# A minibinder on the helices of FlgN

The starting design is a 64-residue, three-helix minibinder that lays its third helix against the flagellar protein FlgN from Lachnospiraceae. Every structure here is a computed model and every outcome a prediction, with nothing measured.

Target sequence: MAEQRQELLMEVMKLLQQNYKHMLEINQLTKELADTLSRGDRESAGIFLKMRDGEMEKADENKWKIQAILEAVDLKTREELRALLNREDKRELPDFESKKILEFSMKIQNVLEQTIALDKIVSRRLAGNDSYYKAQK

Starting binder: NQIERFKRFLKEYKFSEEEKKELEKILEEVEKLVEKHKDDPNVKEALEQQLFFVKMTVQYQDFQ

Structure prediction before any mutation:
Amino acid sequence: MAEQRQELLMEVMKLLQQNYKHMLEINQLTKELADTLSRGDRESAGIFLKMRDGEMEKADENKWKIQAILEAVDLKTREELRALLNREDKRELPDFESKKILEFSMKIQNVLEQTIALDKIVSRRLAGNDSYYKAQK
Amino acid sequence: NQIERFKRFLKEYKFSEEEKKELEKILEEVEKLVEKHKDDPNVKEALEQQLFFVKMTVQYQDFQ
Repeated sequence: MAEQRQELLMEVMKLLQQNYKHMLEINQLTKELADTLSRGDRESAGIFLKMRDGEMEKADENKWKIQAILEAVDLKTREELRALLNREDKRELPDFESKKILEFSMKIQNVLEQTIALDKIVSRRLAGNDSYYKAQK
Repeated sequence: NQIERFKRFLKEYKFSEEEKKELEKILEEVEKLVEKHKDDPNVKEALEQQLFFVKMTVQYQDFQ
């Protein structure tokens, strides 16, 4: 029971570490998208959109792997993990894996918030570039 | 198709009324732009990816 719980927490921690990497890439690609769209570089923008889509697919797959773990464990462990993953402050965390899960959940949220702000620029340039896609002739 | 996935997401995921209205507005705007630019598949692809981005950001912030 205790060793099985620790193995599950370690798996969640590893998936979060992978997703932190994917979120950093999505953030960087979003910066590159914003820049290419501002310059009217449609070819580069298309490449970066495809790359970002790939990273988002990987992050989505890992999110669903974590959710599957949540659904497979006992109720007590599920509520503990859900609270950590949703960035609840737990000052008396009992082990290394729990501390790292909270740490990476907070790091991912920070990167995600930065990326959402950048993506508003991308969205405006895609929507406001109506003449861009047509008028580049 | 990310438009169909987004519609399913709106049906199946639990939202506040304010969140749901905002997401429905985004979908409506994307659908209008896709129709407006239906002769350019690159525009449709870009707009569908934006829906995927929005969906991913909402789902990733809330584990069940």

Along that helix, the binder's Gln49 and Gln50 hydrogen-bond to target Arg52, while its Phe52 and Phe53 meet target Met56. Farther on, binder Tyr60 hydrogen-bonds to target Asn19, and Phe63 in the binder's tail rests against target Ile66 and Leu85.

In each round, a script makes substitutions in the baseline, the best binder so far. Substitutions made together share one outcome, so the explanations are inferences.

## The near end and middle of helix 3

Q: What does Asn42Asp + Val43Ile do?

A: It scores above the starting design and becomes the baseline. Asn42 has no stable partner, whereas Asp42 forms a salt bridge with target Arg42. Ile43 gives up valine's packing against target Tyr133 and only grazes the surface. The new charge pair plausibly helps, as may another between binder Lys55 and target Asp60.

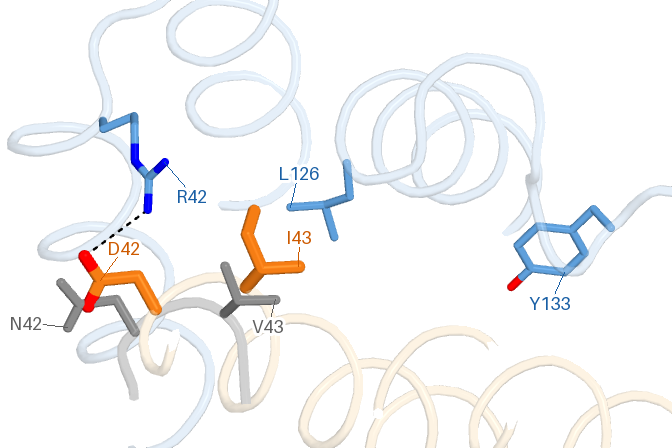
Asn42Asp + Val43Ile near target Arg42, Leu126 and Tyr133, with old side chains gray, new ones orange and target residues blue. Throughout, dashed lines are the polar contacts of just the one model drawn; a bond that most other predictions lack is treated as absent in the text.

Q: How does Arg5Asn + Phe53His fare?

A: It scores far below the baseline. Phe53 lies against target Met56, Thr115, Ile116 and Asp119; histidine instead hydrogen-bonds to target Asp119 and Ser123, and the binder shifts. Those bonds may not repay the lost nonpolar packing, and Asn5 also forfeits a salt bridge to target Glu57.

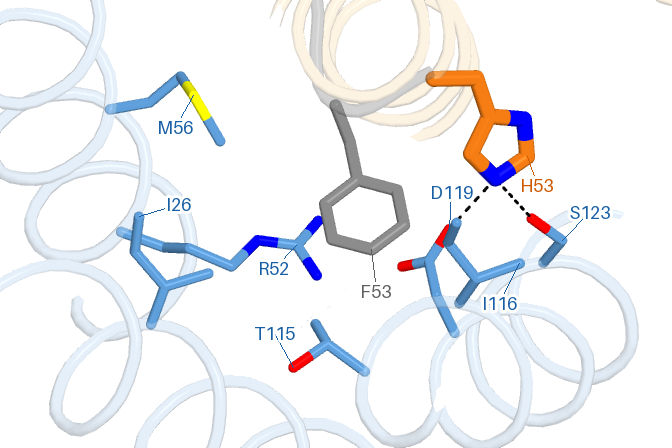
Phe53His beside target Met56, Ile116, Asp119 and Ser123.

Q: What about Gln50Asn + Phe52Lys?

A: The result is about level, and the baseline stays. Asn50 keeps hydrogen bonds to target Arg52 and Asp119. Lys52 trades the ring's packing for salt bridges with target Asp53 and Glu57, apparently a fair exchange on this acidic patch.

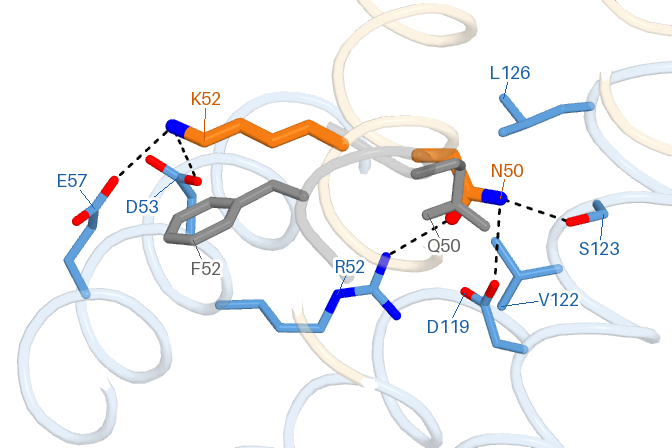
Gln50Asn + Phe52Lys with target Arg52, Asp53, Glu57 and Asp119.

Q: Where does Lys25Ala + Phe53Trp land?

A: Far below the baseline. The binder cannot be placed reliably, so there are no new contacts to read. Since Lys25 has no lasting target contact, tryptophan's extra bulk is the likelier cause.

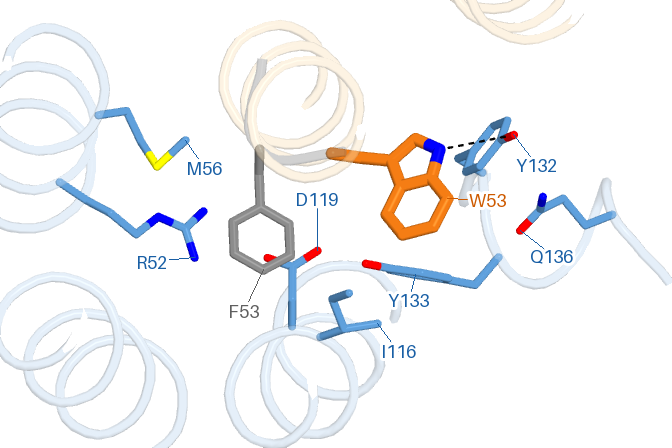
Phe53Trp among target Arg52, Met56, Ile116 and Asp119.

## The tail and the length of helix 3

Q: What comes of Val30Leu + Phe63Met?

A: This pair scores below the baseline. Phe63 nestles against target Ile66 and Leu85, its backbone bonded to target Asn86. The flexible methionine leaves these for target Trp64 and Gln67, perhaps loosening the tail. Leu30 also loses valine's packing against target Tyr132.

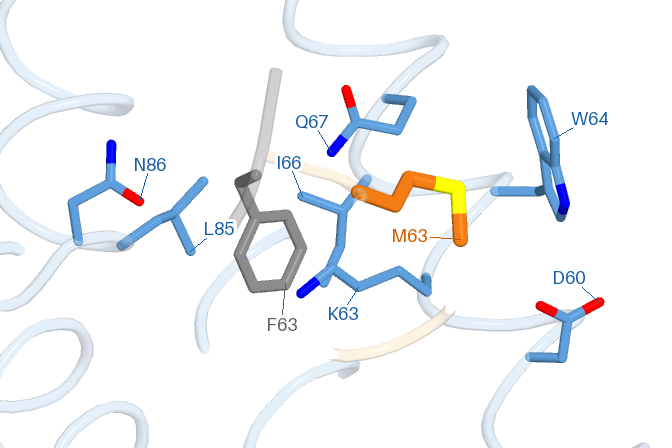
Phe63Met near target Trp64, Ile66, Gln67 and Leu85.

Q: How does Tyr60Asn + Gln64Asn compare?

A: It comes in below the baseline. Asn60 preserves tyrosine's hydrogen bonds and most of its packing, while position 64 switches backbone partners. However, the binder shifts and loses distant contacts, including its Arg5 bridge to target Glu57. Keeping those hydrogen bonds with a shorter side chain may pull it out of place.

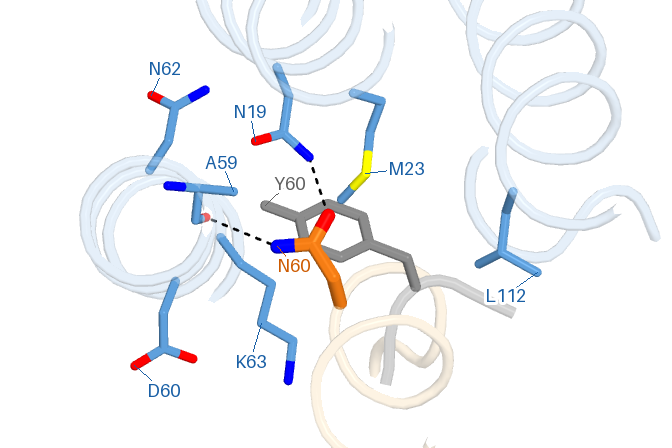
Tyr60Asn with target Asn19, Met23, Ala59 and Lys63.

Q: And Ile26Val + Gln49His?

A: It roughly ties the baseline and is not kept. His49 hydrogen-bonds to target Asp53 instead of target Arg52 and the Leu49 backbone, while Val26 loses touch with target Tyr132. One polar side chain seems able to replace another at 49.

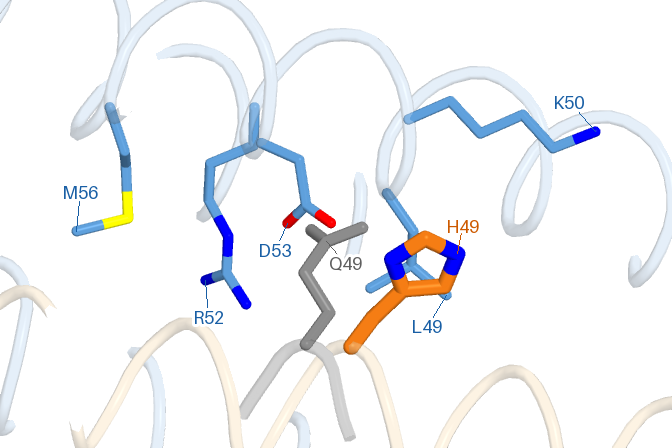
Gln49His beside target Leu49, Arg52 and Asp53.

Q: What happens with Asp40Gln + Phe63Tyr?

A: The design scores far below the baseline. Tyr63 retains phenylalanine's contacts and adds target Leu70, but neutral Gln40 loses a salt bridge to target Arg42. That is the more visible loss, although placing a hydroxyl among nonpolar residues could also cost something.

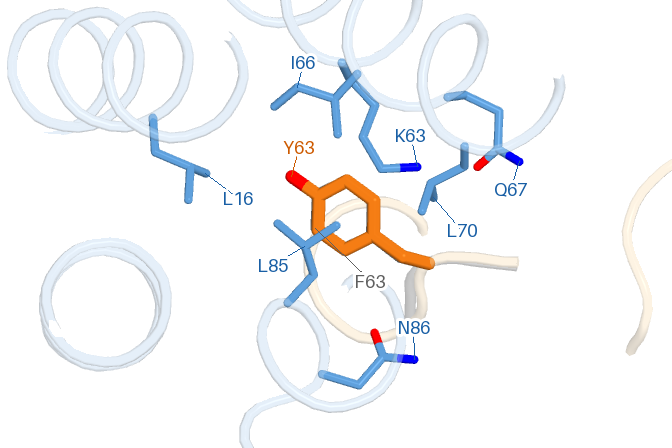
Phe63Tyr among target Ile66, Leu70 and Leu85.

Q: How does Met56Glu + Asp62Gln do?

A: It falls below the baseline. The binder's Met56 touches target Met23, Ile26 and Met56. Glutamate keeps only the last and brings its negative charge near target Asp60, probably adding repulsion to lost packing. Gln62 gives up just a glancing contact with target Asn86.

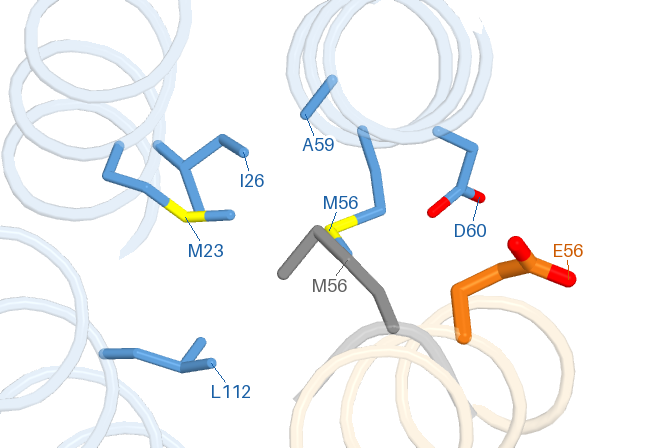
Met56Glu near target Met23, Ile26, Met56 and Asp60.

## The central face of helix 3

Q: What is the effect of Asp40Glu + Phe52Pro?

A: Together they score far below the baseline. Proline loses most of Phe52's contact with target Met56, Glu57 and Asp60, and it tends to disrupt helices. Glu40 keeps aspartate's charge, yet loses the bridge to target Arg42 and sits near the negative target Asp130. Either could hurt.

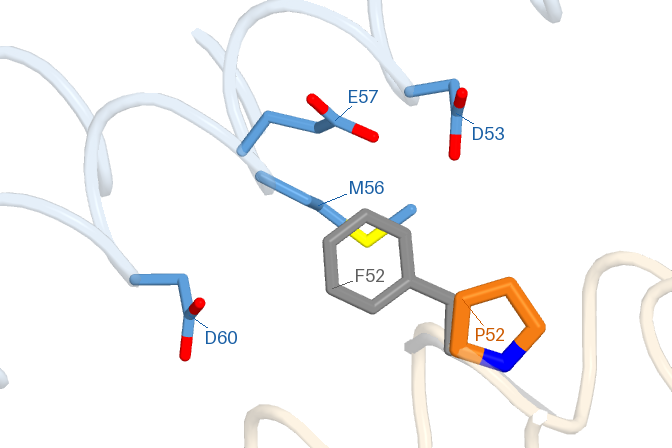
Phe52Pro facing target Asp53, Met56, Glu57 and Asp60.

Q: Where does Gln50Asn + Phe52Val end up?

A: Far below the baseline. Asn50 hydrogen-bonds to target Asp119 and Ser123, while Val52 scarcely reaches target Met56. Asn50 paired with Lys52 ties this same baseline, so the difference points to valine. Short and a poor helix former, it offers neither a ring's packing nor lysine's salt bridges.

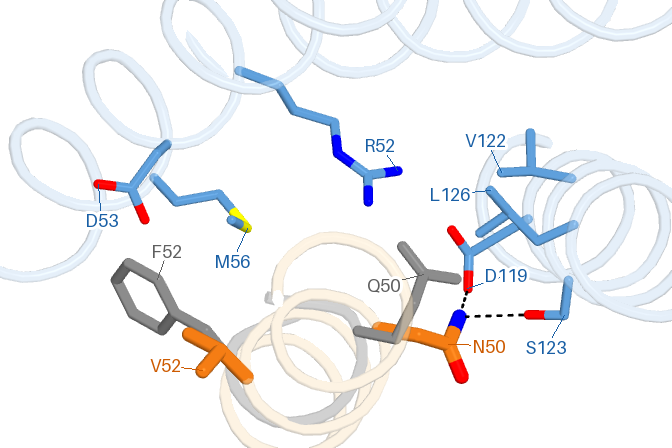
Gln50Asn + Phe52Val with target Met56, Asp119 and Ser123.

Q: What does Ile43Arg + Phe53Met bring?

A: It scores about even, leaving the baseline in place. Met53 still lies against target Thr115, Ile116 and Asp119, suggesting that a flexible nonpolar chain can stand in for the ring. Arg43 hydrogen-bonds to the backbone of target Leu126 but approaches the positive target Arg42, effects that may cancel.

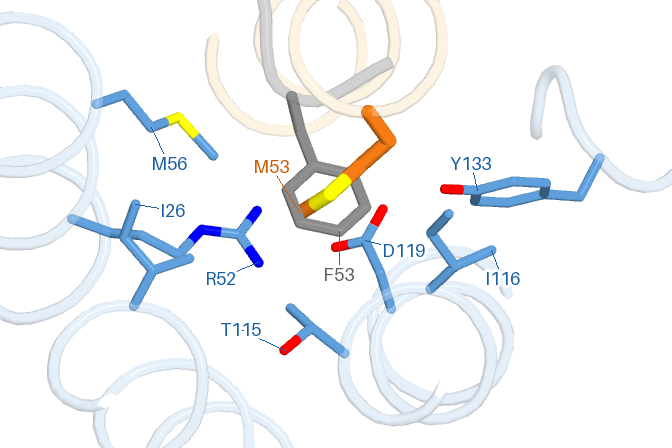
Phe53Met beside target Met56, Thr115, Ile116 and Asp119.

Q: How about Phe53Arg + Gln59Lys?

A: This round scores far below the baseline. No trustworthy binding arrangement emerges, so contacts cannot explain it. Gln59 only brushes the target beforehand, which casts suspicion on putting arginine's charge into Phe53's largely nonpolar site.

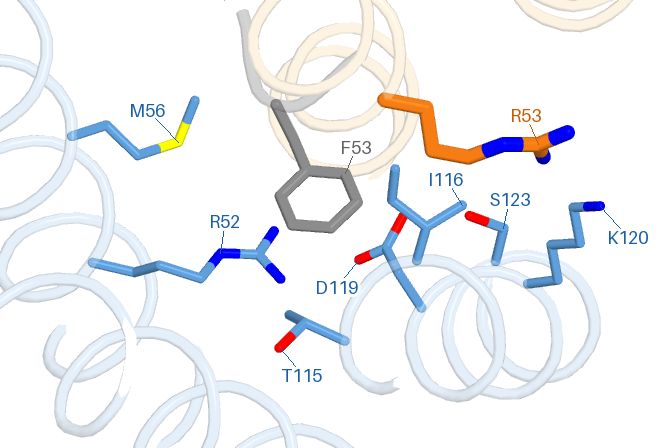
Phe53Arg near target Arg52, Met56, Ile116 and Asp119.

## Helix 3 from its far end inward

Q: What follows from Thr57Tyr + Gln64Asn?

A: The pair scores above the baseline, and both substitutions carry forward. Like threonine, Tyr57 touches target Leu112 and Ile116, but its ring may cover them more fully. Asn64 loses a backbone hydrogen bond to target Arg82, while the binder's first helix gains contacts with target Asp53 and Trp64. Tyrosine looks the likelier contributor, though no round isolates it.

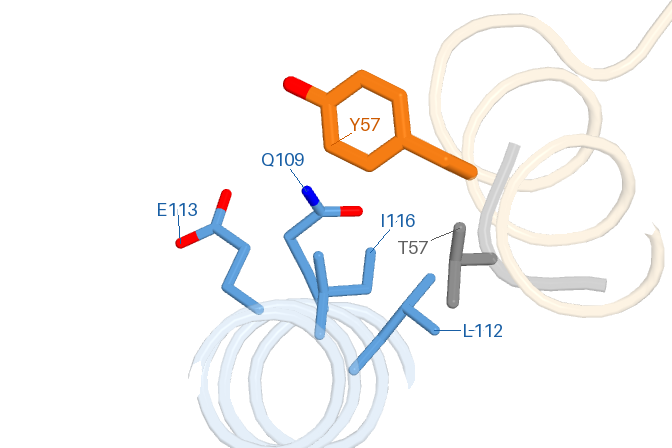
Thr57Tyr alongside target Leu112 and Ile116.

Q: How does Lys32Glu + Gln59Met turn out?

A: It scores on a par with the new baseline and is set aside. Neither residue at 32 holds a target contact. Met59 keeps glutamine's packing against target Lys63 and adds target Trp64, with no evident benefit.

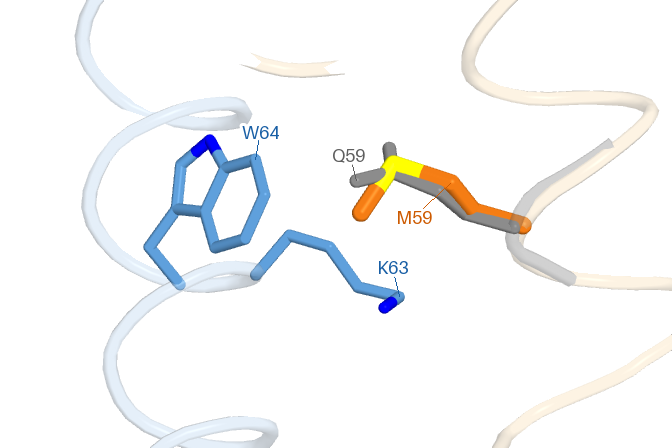
Gln59Met with target Lys63 and Trp64.

Q: What does Phe52Tyr + Phe53Gly yield?

A: A design that scores far below the baseline. Phe52 now faces target Met23, Ile26, Met56 and Ala59, and tyrosine keeps only part of that patch. Gly53 reduces the ring's broad packing to a faint touch on target Ile116. The vacated space and glycine's poor fit in helices are the likely reasons.

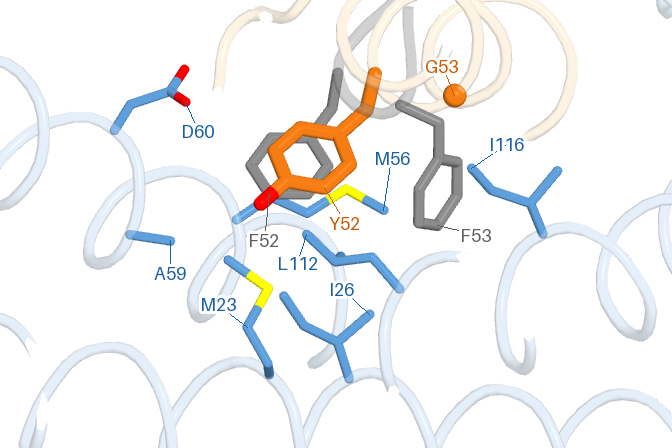
Phe52Tyr + Phe53Gly among target Met23, Ile26, Met56 and Ile116.

## The whole interface

The best design carries Asn42Asp + Val43Ile + Thr57Tyr + Gln64Asn and scores far above the start in predicted binding.

Final binder: NQIERFKRFLKEYKFSEEEKKELEKILEEVEKLVEKHKDDPDIKEALEQQLFFVKMYVQYQDFN

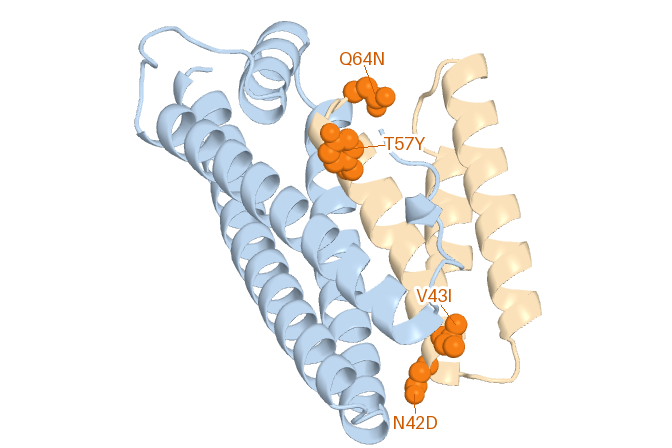
The final complex, with the target pale blue, the binder pale orange and side chains that differ from the start as orange spheres.

The predictions favor a largely nonpolar face on binder helix 3: phenylalanine at 53, with methionine apparently tolerated, methionine at 56, and tyrosine at 57 over target Leu112 and Ile116. Binder position 52 seems to need reach, from phenylalanine or from a lysine that finds acidic partners.

Around that face, they favor binder aspartates at 40 and 42 beside target Arg42, hydrogen-bonding side chains at 49 and 50, and the binder's Tyr60 and Phe63 at the far end. With the caveat that substitutions come in pairs, they disfavor histidine, tryptophan, arginine or glycine at binder position 53, valine or proline at 52, and a negative charge at 56 next to target Asp60.